# Tuning a nanobody against phosphoribosyl-ATP diphosphatase

Target, a phosphoribosyl-ATP diphosphatase from Pseudomonadota: MSLAALAETIARRKGADPDKSWTARLLASPEMAAEKFGEEAVEAIIEAVKGDRDRLVSEAADVIYHLLVMCAVNDITLADIERELERRSAQSGLAEKAARDQKSRG

Starting nanobody: QVQLVESGGGMVQPGGSLRLSCAASGFTFSRYEMSWVRRAPGKGPEWVSTISRFLGKTYYADSVKGRFTISRDNAKNTLYLQMNSLKPEDTALYYCARITSNFGDDSGDFHWGQGTQVTVSS

The predicted pose of the binder on its target:
């Protein structure tokens, strides 16, 4: 499953019955979604320090899932995050270009 | 094979208490969040409570807050639900449920057992 497909699945569950879908339950509770993300982040840190690669892969997937759920509760999509990352790449390219222009004058 | 076996149900008067147990096997119990879900007569499933796998953080439906306590014993692969101050509206078939974070299975975020009946009547 790609990140885009995961994000679409979470979006589909936003209107679902929270009594029938755990994702829908998390989406209905901003505080629970935030707490679950923090929990998974701590779990991933622990597994990284332990060096358990299989566990870290599993925890990383849970971190990504809960991050996207927490964002979706606040009406933030994967596309919003991607646009921000692209903006930062464009800013870096402009700064590098500006630096080159200064060198050619010196 | 994943197996969840609930027990501890019964008939009680309003205001009474029961403790439900769920014996888990066929998976690494400590790696999963666990829930209690109930089904009242003529109604669909209703989420009751969840306990996280890490730090034991607990979550409750508003209808049971302050009356029910979820707990787990990872050494015994057992989930518990202490139910106090029981009301007639708590009458339901109670299921132990394993929460899955696998999103390829749209049929449900839960895997559950046969259930144990709780009946609260005056």
């Amino acid at each position: 499953m790609s990140l885009a497909a995961l994000a679409e699945t979470i979006a589909r569950r936003k209107g679902a019955d929270p009594d029938k879908s755990w994702t829908a339950r998390l989406l209905a509770s901003p505080e629970m979604a935030a707490e679950k993300f923090g929990e998974e982040a701590v779990e991933a840190i622990i597994e990284a320090v332990k060096g358990d690669r299989d566990r870290l892969v599993s925890e990383a997937a849970d971190v990504i899932y809960h991050l996207l759920v927490m964002c979706a509760v606040n009406d933030i999509t994967l596309a919003d995050i991607e646009r921000e990352l692209e903006r930062r790449s464009a800013q870096s390219g402009l700064a590098e270009k500006a630096a080159r222009d200064q060198k050619s004058r010196g | 094979q994943v197996q969840l076996v609930e027990s501890g149900g019964g008939m009680v008067q309003p205001g009474g208490s029961l403790r439900l147990s769920c014996a888990a096997s066929g998976f690494t119990f400590s790696r999963y969040e666990m829930s209690w879900v109930r089904r009242a007569p003529g109604k669909g499933p209703e989420w009751v409570s969840t306990i996280s796998r890490f730090l034991g953080k607990t979550y409750y439906a508003d209808s049971v807050k302050g009356r029910f306590t979820i707990s787990r014993d990872n050494a015994k692969n057992t989930l518990y639900l202490q139910m106090n101050s029981l009301k007639p509206e708590d009458t339901a078939l109670y299921y132990c449920a394993r929460i899955t974070s696998n999103f390829g299975d749209d049929s449900g975020d839960f895997h559950w057992g046969q259930g144990t009946q709780v009946t609260v009547s005056s």

The site is mostly helical. One stretch of the target carries M32, E35, K36, E39, E40, V42 and E43, a largely acidic surface with one lysine. Other helical positions include L6, R13, W22, R25 and Y65, while loops contribute M1, D19, K20 and S21. Numbering is sequential along each chain and follows no antibody scheme.

Every structure and effect reported here is a computed prediction, and none is measured. Each step edits the best design so far, called the parent, and is compared with it. Edits always refer to binder residues.

## Step 1: Y59V

Y59, in CDR2, rests against target M32 and K36. The valine mutant shows diminished predicted binding and is dropped. It has no reliable modelled pose, so its contacts are unknown, but a short branched side chain probably cannot cover the surface that the ring reaches.

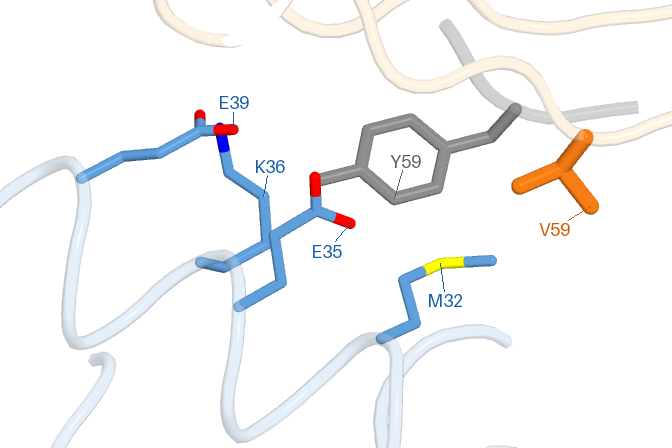
Y59V beside target M32, E35, K36 and E39, with the old side chain gray, the new one orange and target residues blue. Each close-up shows one of several predicted models, with close polar atoms joined by dashes; a bond that most other predictions lack is treated as absent in the text.

## Step 2: I99Q

I99, in CDR3, lies against target W22. With glutamine here, the binder is expected to be looser than the parent, so isoleucine stays. The complex cannot be placed with confidence. A polar amide is plausibly a poorer partner for the indole ring than a hydrocarbon side chain.

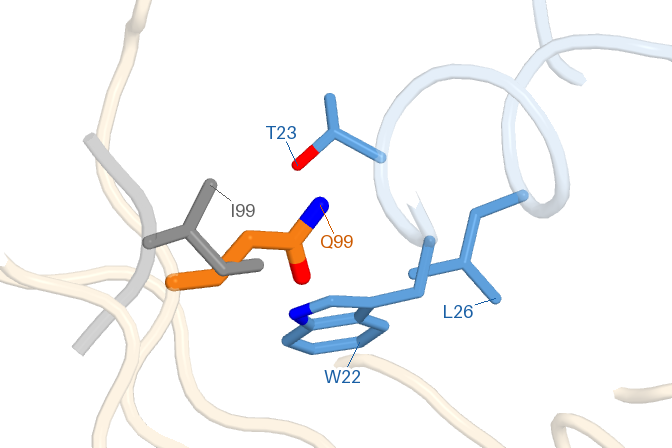
I99Q with target W22, T23 and L26.

## Step 3: F103G

F103, in CDR3, contacts target M1, L6 and Y65, and glycine removes its whole side chain. Predicted affinity is maintained, and the parent is unchanged. G103 only grazes target T9, R13, T23 and Y65, while binder S101 now settles against Y65. That adjustment may offset the loss, or the ring may contribute less than its contacts suggest.

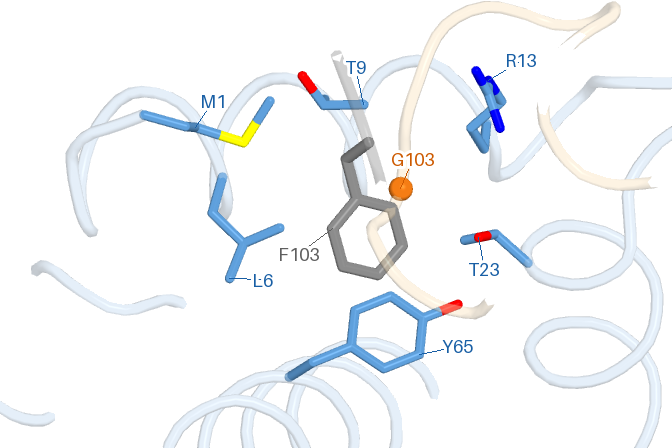
F103G among target M1, L6, T9, R13, T23 and Y65.

## Step 4: S52E

S52, in CDR2, makes only glancing contact with target K36 and E39. The predicted effect of glutamate is to weaken binding, and the edit is discarded. No dependable pose emerges. A longer, negative side chain could be crowded here and repelled by target E39, even with the lysine nearby.

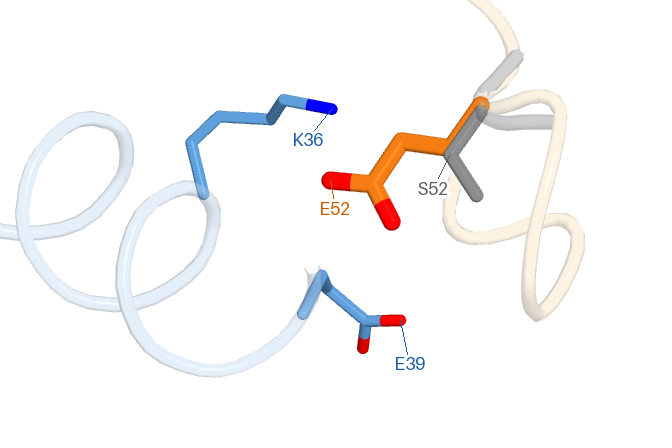
S52E next to target K36 and E39.

## Step 5: R53S

R53, in CDR2, forms salt bridges with target E40, E59 and D62. If tested, the serine variant should come out level with the parent, which stays in place. S53 holds no steady contact, but the backbone of binder L55 gains a hydrogen bond to target E39. The salt bridges may be worth little overall, since pairing charges means stripping water from them.

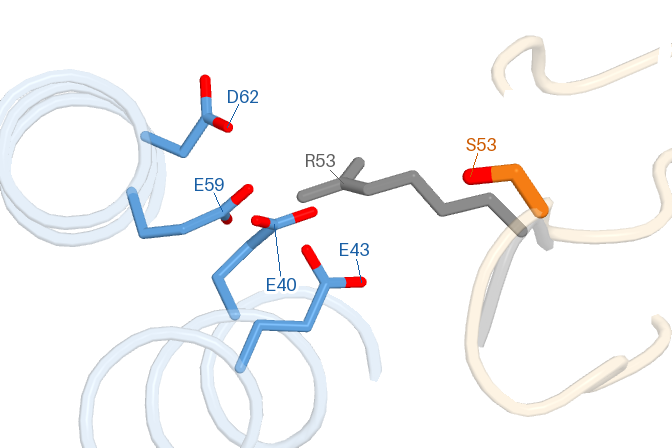
R53S with target E40, E43, E59 and D62.

## Step 6: D106E

D106, in CDR3, makes a salt bridge with target R13. Modelled binding is preserved in the glutamate mutant, and the parent keeps aspartate. The longer acid only brushes R13, which suggests that this design does not depend on a close ion pair there.

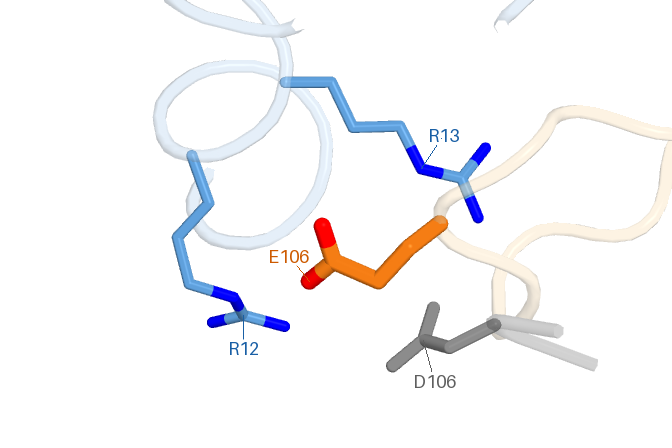
D106E near target R12 and R13.

## Step 7: F54L

F54, in CDR2, lies across target V42, E43 and I46. The leucine version is predicted to bind on par with the parent and does not replace it. L54 leans on E43 and hydrogen bonds to it through the backbone, perhaps making up for the smaller hydrophobic footprint.

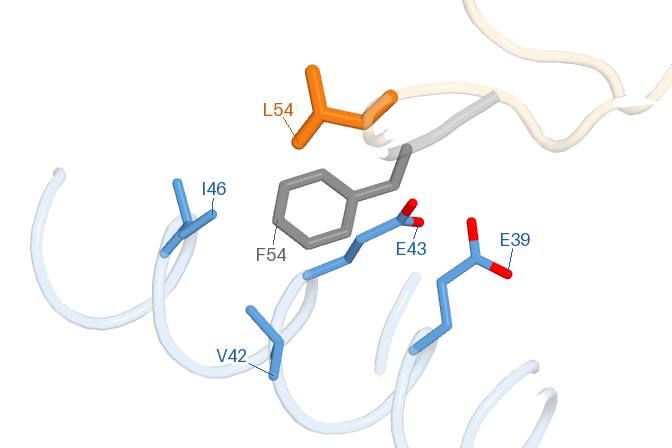
F54L against target E39, V42, E43 and I46.

## Step 8: K57N

K57, in CDR2, sits against target E39. With asparagine, computed affinity holds steady, so the parent stands. N57 keeps that contact and adds a hydrogen bond to E39. Apparently a positive charge is unnecessary here, despite the acidic neighbor.

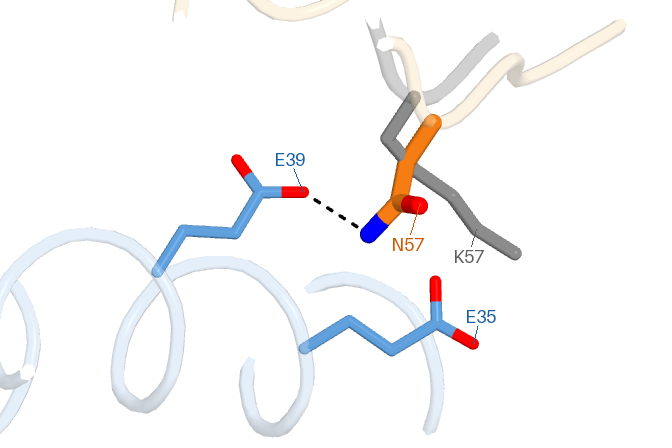
K57N with target E35 and E39.

## Step 9: K57F

The same lysine, lying on target E39, now becomes an aromatic residue. The edit is expected to leave binding as it is and is not carried forward. F57 covers target E35 and E39, and E39 also gains packing from binder F54 and a hydrogen bond from the binder L55 backbone. Since lysine, asparagine and phenylalanine fare alike, the position seems tolerant.

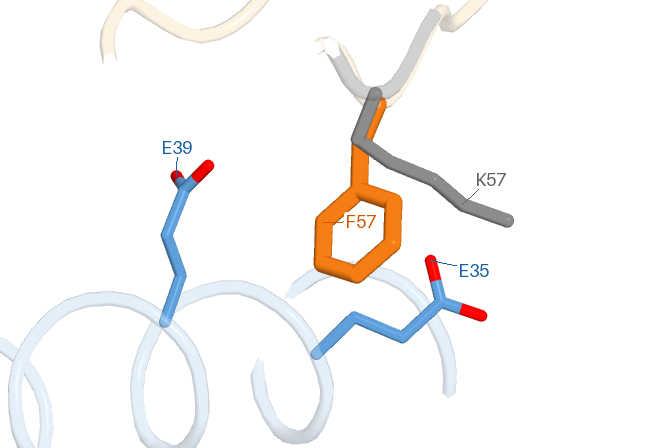
K57F with target E35 and E39.

## Step 10: S101H

S101, in CDR3, hydrogen bonds to target D62. The prediction puts the histidine variant level with the parent, so serine remains. H101 rests on target Y65 instead, and binder F110 picks up target S21. This looks like an even trade of a polar contact for some packing.

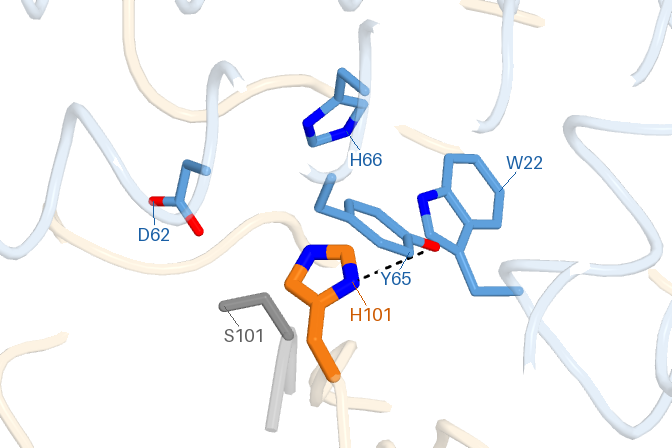
S101H among target W22, D62, Y65 and H66.

## Step 11: S52T

Threonine adds a methyl group to CDR2 residue S52, which skims target K36 and E39. The mutant shows enhanced predicted binding and becomes the parent. T52 both packs against E39 and hydrogen bonds to it, although binder E33 loses its packing on K36. The methyl probably fills a small gap and orients the hydroxyl, without the charge or length of glutamate.

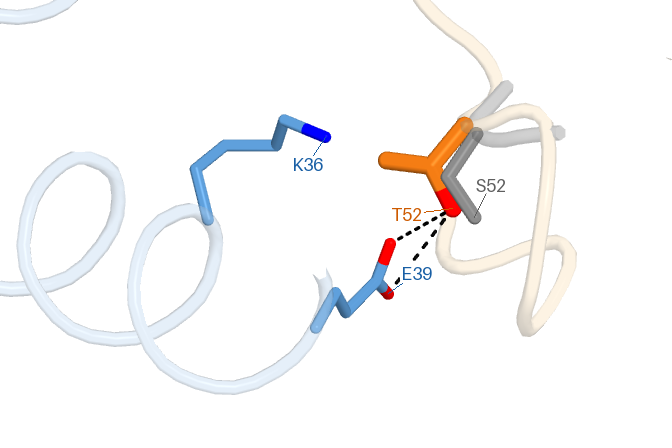
S52T next to target K36 and E39.

## Step 12: R53H

In this parent, CDR2 residue R53 forms salt bridges with target E40, E43, E59 and D62. With histidine, the binder is predicted to be tighter, and the edit is kept. H53 replaces that network with a hydrogen bond to E43. A compact ring may cost less to immobilize and dehydrate than arginine, while still making a contact that serine, in the earlier parent, does not.

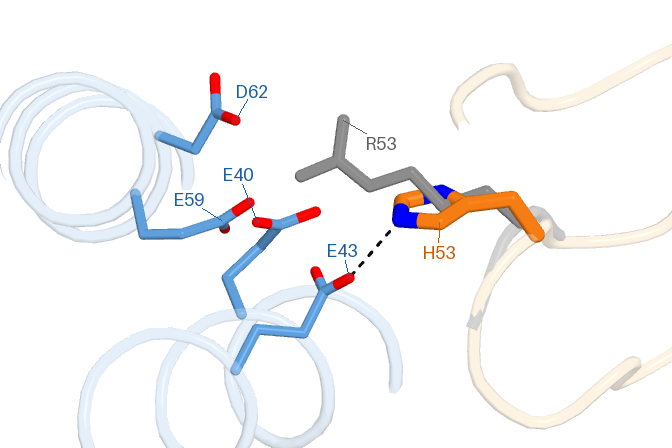
R53H with target E40, E43, E59 and D62.

## Step 13: S101I

CDR3 residue S101 has no consistent target partner in the current parent. Computed affinity increases with isoleucine, and this variant takes over as parent. I101 nestles against target W22 and Y65, and the backbone of binder N102 gains a hydrogen bond to target R13. Spanning both aromatic rings is the likely advantage. Histidine packs only against Y65, though that comparison involves a different parent.

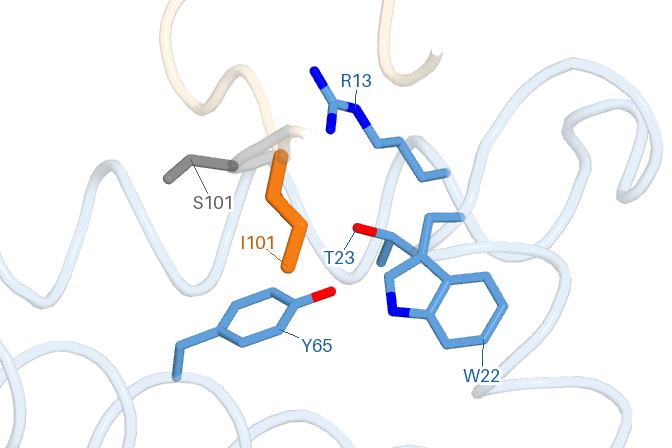
S101I among target R13, W22, T23 and Y65.

## Step 14: E33D, F54L and D106E

E33, in CDR1, lies against target K36 and forms a salt bridge with it, but also sits near the like charges of E39 and E40. Binder F54 covers target E39, V42, E43 and I46, and binder D106 pairs with target R12 and R13. Together the edits are predicted to strengthen binding, and all three are carried forward.

D33 keeps the K36 bridge without the close approach to the acids. L54 contacts target E39 and V42, while E106 lies along target R13 and S21 and retains the R13 bridge. The binder L55 backbone also gains a hydrogen bond to E39. Reduced repulsion is a plausible explanation, but no single edit can take the credit: E33D is untested alone, and the other two are neutral singly in a different parent.

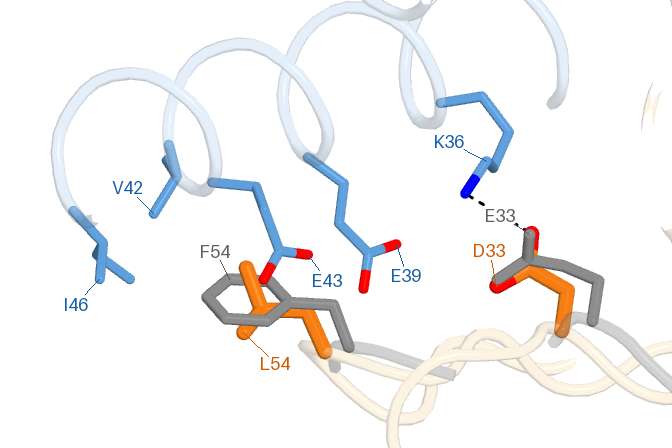
F54L and E33D with target K36, E39, V42, E43 and I46.

## Step 15: D33L

D33, in CDR1, is the salt bridge partner of target K36. If tested, the leucine variant should fall far behind the parent, so aspartate stays. There is no trustworthy pose to inspect. Leucine has roughly the shape of aspartate without its charge, so leaving the lysine unpaired is the likely cost.

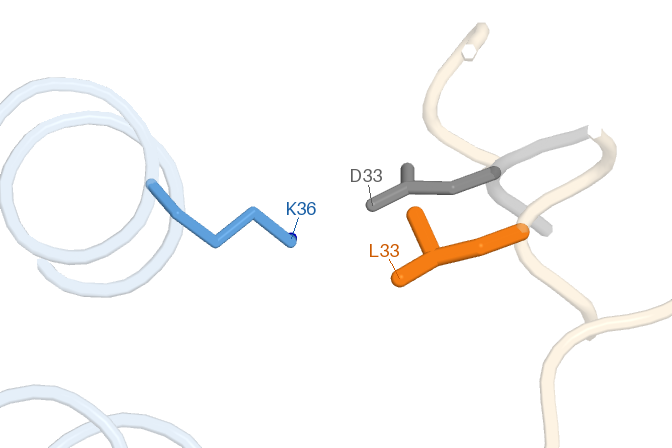
D33L beside target K36.

## Step 16: T52D

T52, in CDR2, touches target E39 and hydrogen bonds to it. Predicted binding is greatly diminished in the aspartate mutant, which is discarded. D52 gains a salt bridge to target K36 but puts its charge next to E39. The binder also loses the L55 hydrogen bond to target E39, Y59 packing on target E35 and E106 packing on target R13, though its D109 gains hydrogen bonds to target S21 and the T23 backbone. Both acids tried at position 52 do badly, which points to repulsion from E39.

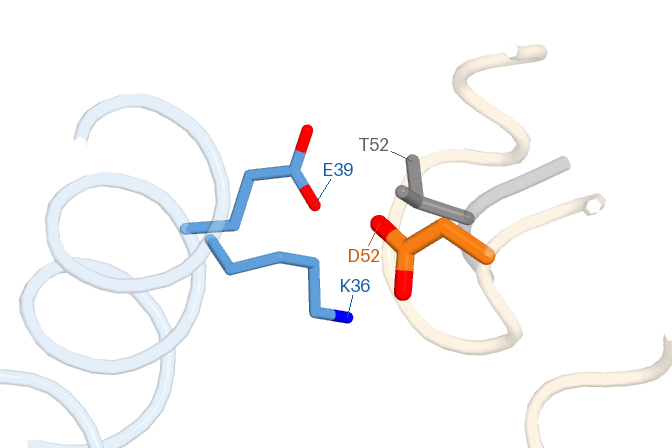
T52D next to target K36 and E39.

## Step 17: R31E, E106Y and D109H

R31, in CDR1, touches the similarly charged target R55. In CDR3, E106 pairs with target R13 and contacts S21, while D109 lies against target W22 and hydrogen bonds to its backbone. The triple variant is expected to be far looser than the parent, and none of its edits is kept.

E31 and H109 find no stable partners, and Y106 lies on target L6 and T9. Losing the CDR3 acids' hold on R13 and W22 probably outweighs any relief near R55, but the individual effects cannot be separated.

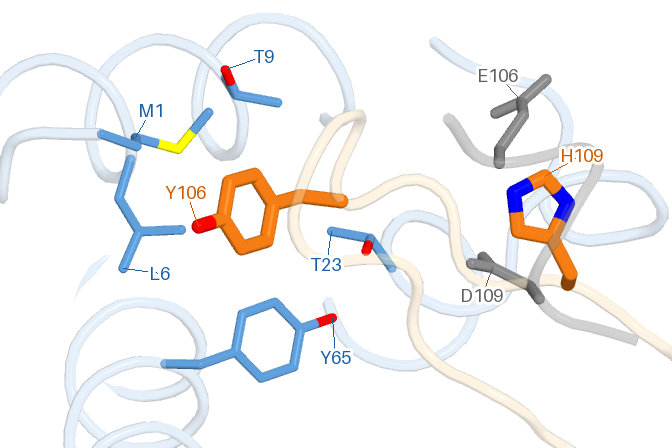
E106Y and D109H, with the old binder laid onto the new pose, near target M1, L6, T9, T23 and Y65.

## Step 18: S35R

Binder S35, in CDR1, is in light contact with target W22. Modelled affinity decreases with arginine, so serine is retained. R35 comes close to the positive target R25, and binder D109 loses its packing against W22. Both charge repulsion and added bulk may contribute.

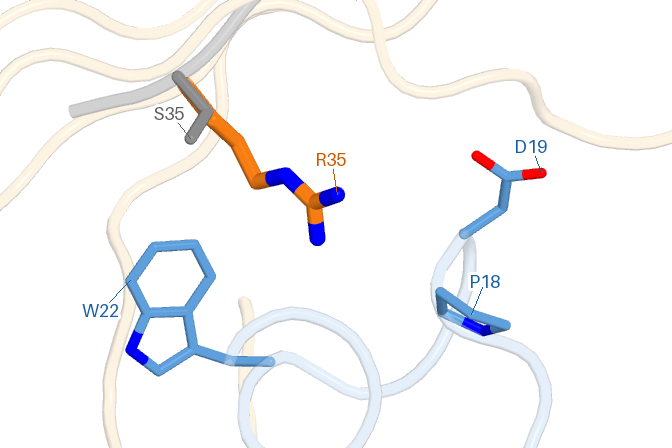
S35R with target P18, D19 and W22.

## Step 19: F103M

CDR3 residue F103 still sits against target M1, L6 and Y65. Methionine is predicted to leave binding as it is, and the parent stands. M103 keeps the same partners and adds a backbone hydrogen bond to target R13. Together with the neutral glycine edit, this suggests that an aromatic ring is optional here.

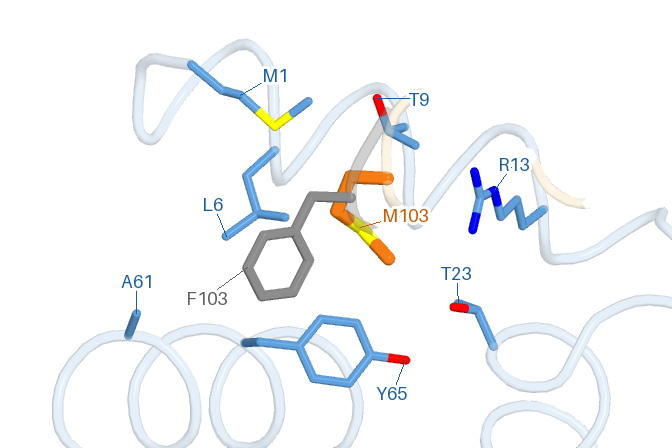
F103M among target M1, L6, R13 and Y65.

## The best design

The top-ranked sequence: QVQLVESGGGMVQPGGSLRLSCAASGFTFSRYDMSWVRRAPGKGPEWVSTITHLLGKTYYADSVKGRFTISRDNAKNTLYLQMNSLKPEDTALYYCARITINFGDESGDFHWGQGTQVTVSS

It carries E33D, S52T, R53H, F54L, S101I and D106E. Its predicted binding is far better than that of the starting design, with moderate confidence in the modelled interface.

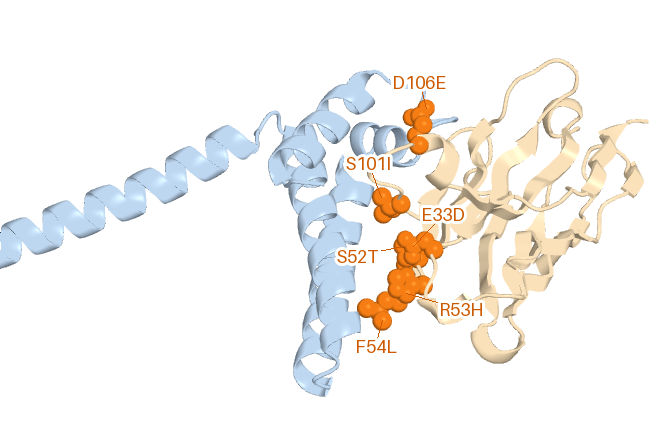
The whole final complex, with the target pale blue, the binder pale orange and side chains that differ from the start as orange spheres.

## What this target wants from a binder

Around target W22 and Y65, the predictions favor hydrophobic side chains, with isoleucine at binder positions 99 and 101. Binder T50, D109 and F110 also surround W22, and framework residues P45 and W47 extend the interface to target K20, R25 and M32, though none of these is tested alone. The CDR3 acids at 106 and 109 look worth keeping for target R13 and the W22 backbone, on the evidence of a combined edit.

Along the acidic helix, the predictions favor an acid at binder position 33 to pair with target K36, probably the shorter aspartate. They also favor threonine at 52 for target E39, histidine at 53 for target E43, and tyrosine over valine at 59 beside target M32. Compact hydrogen bonding groups appear to serve this surface at least as well as long positive side chains. Binder positions 54, 57 and 103 tolerate the alternatives tried.

The predictions disfavor an acid at binder position 52, leucine in place of the acid at 33, a polar amide at 99, and a bulky positive residue at 35 near target R25.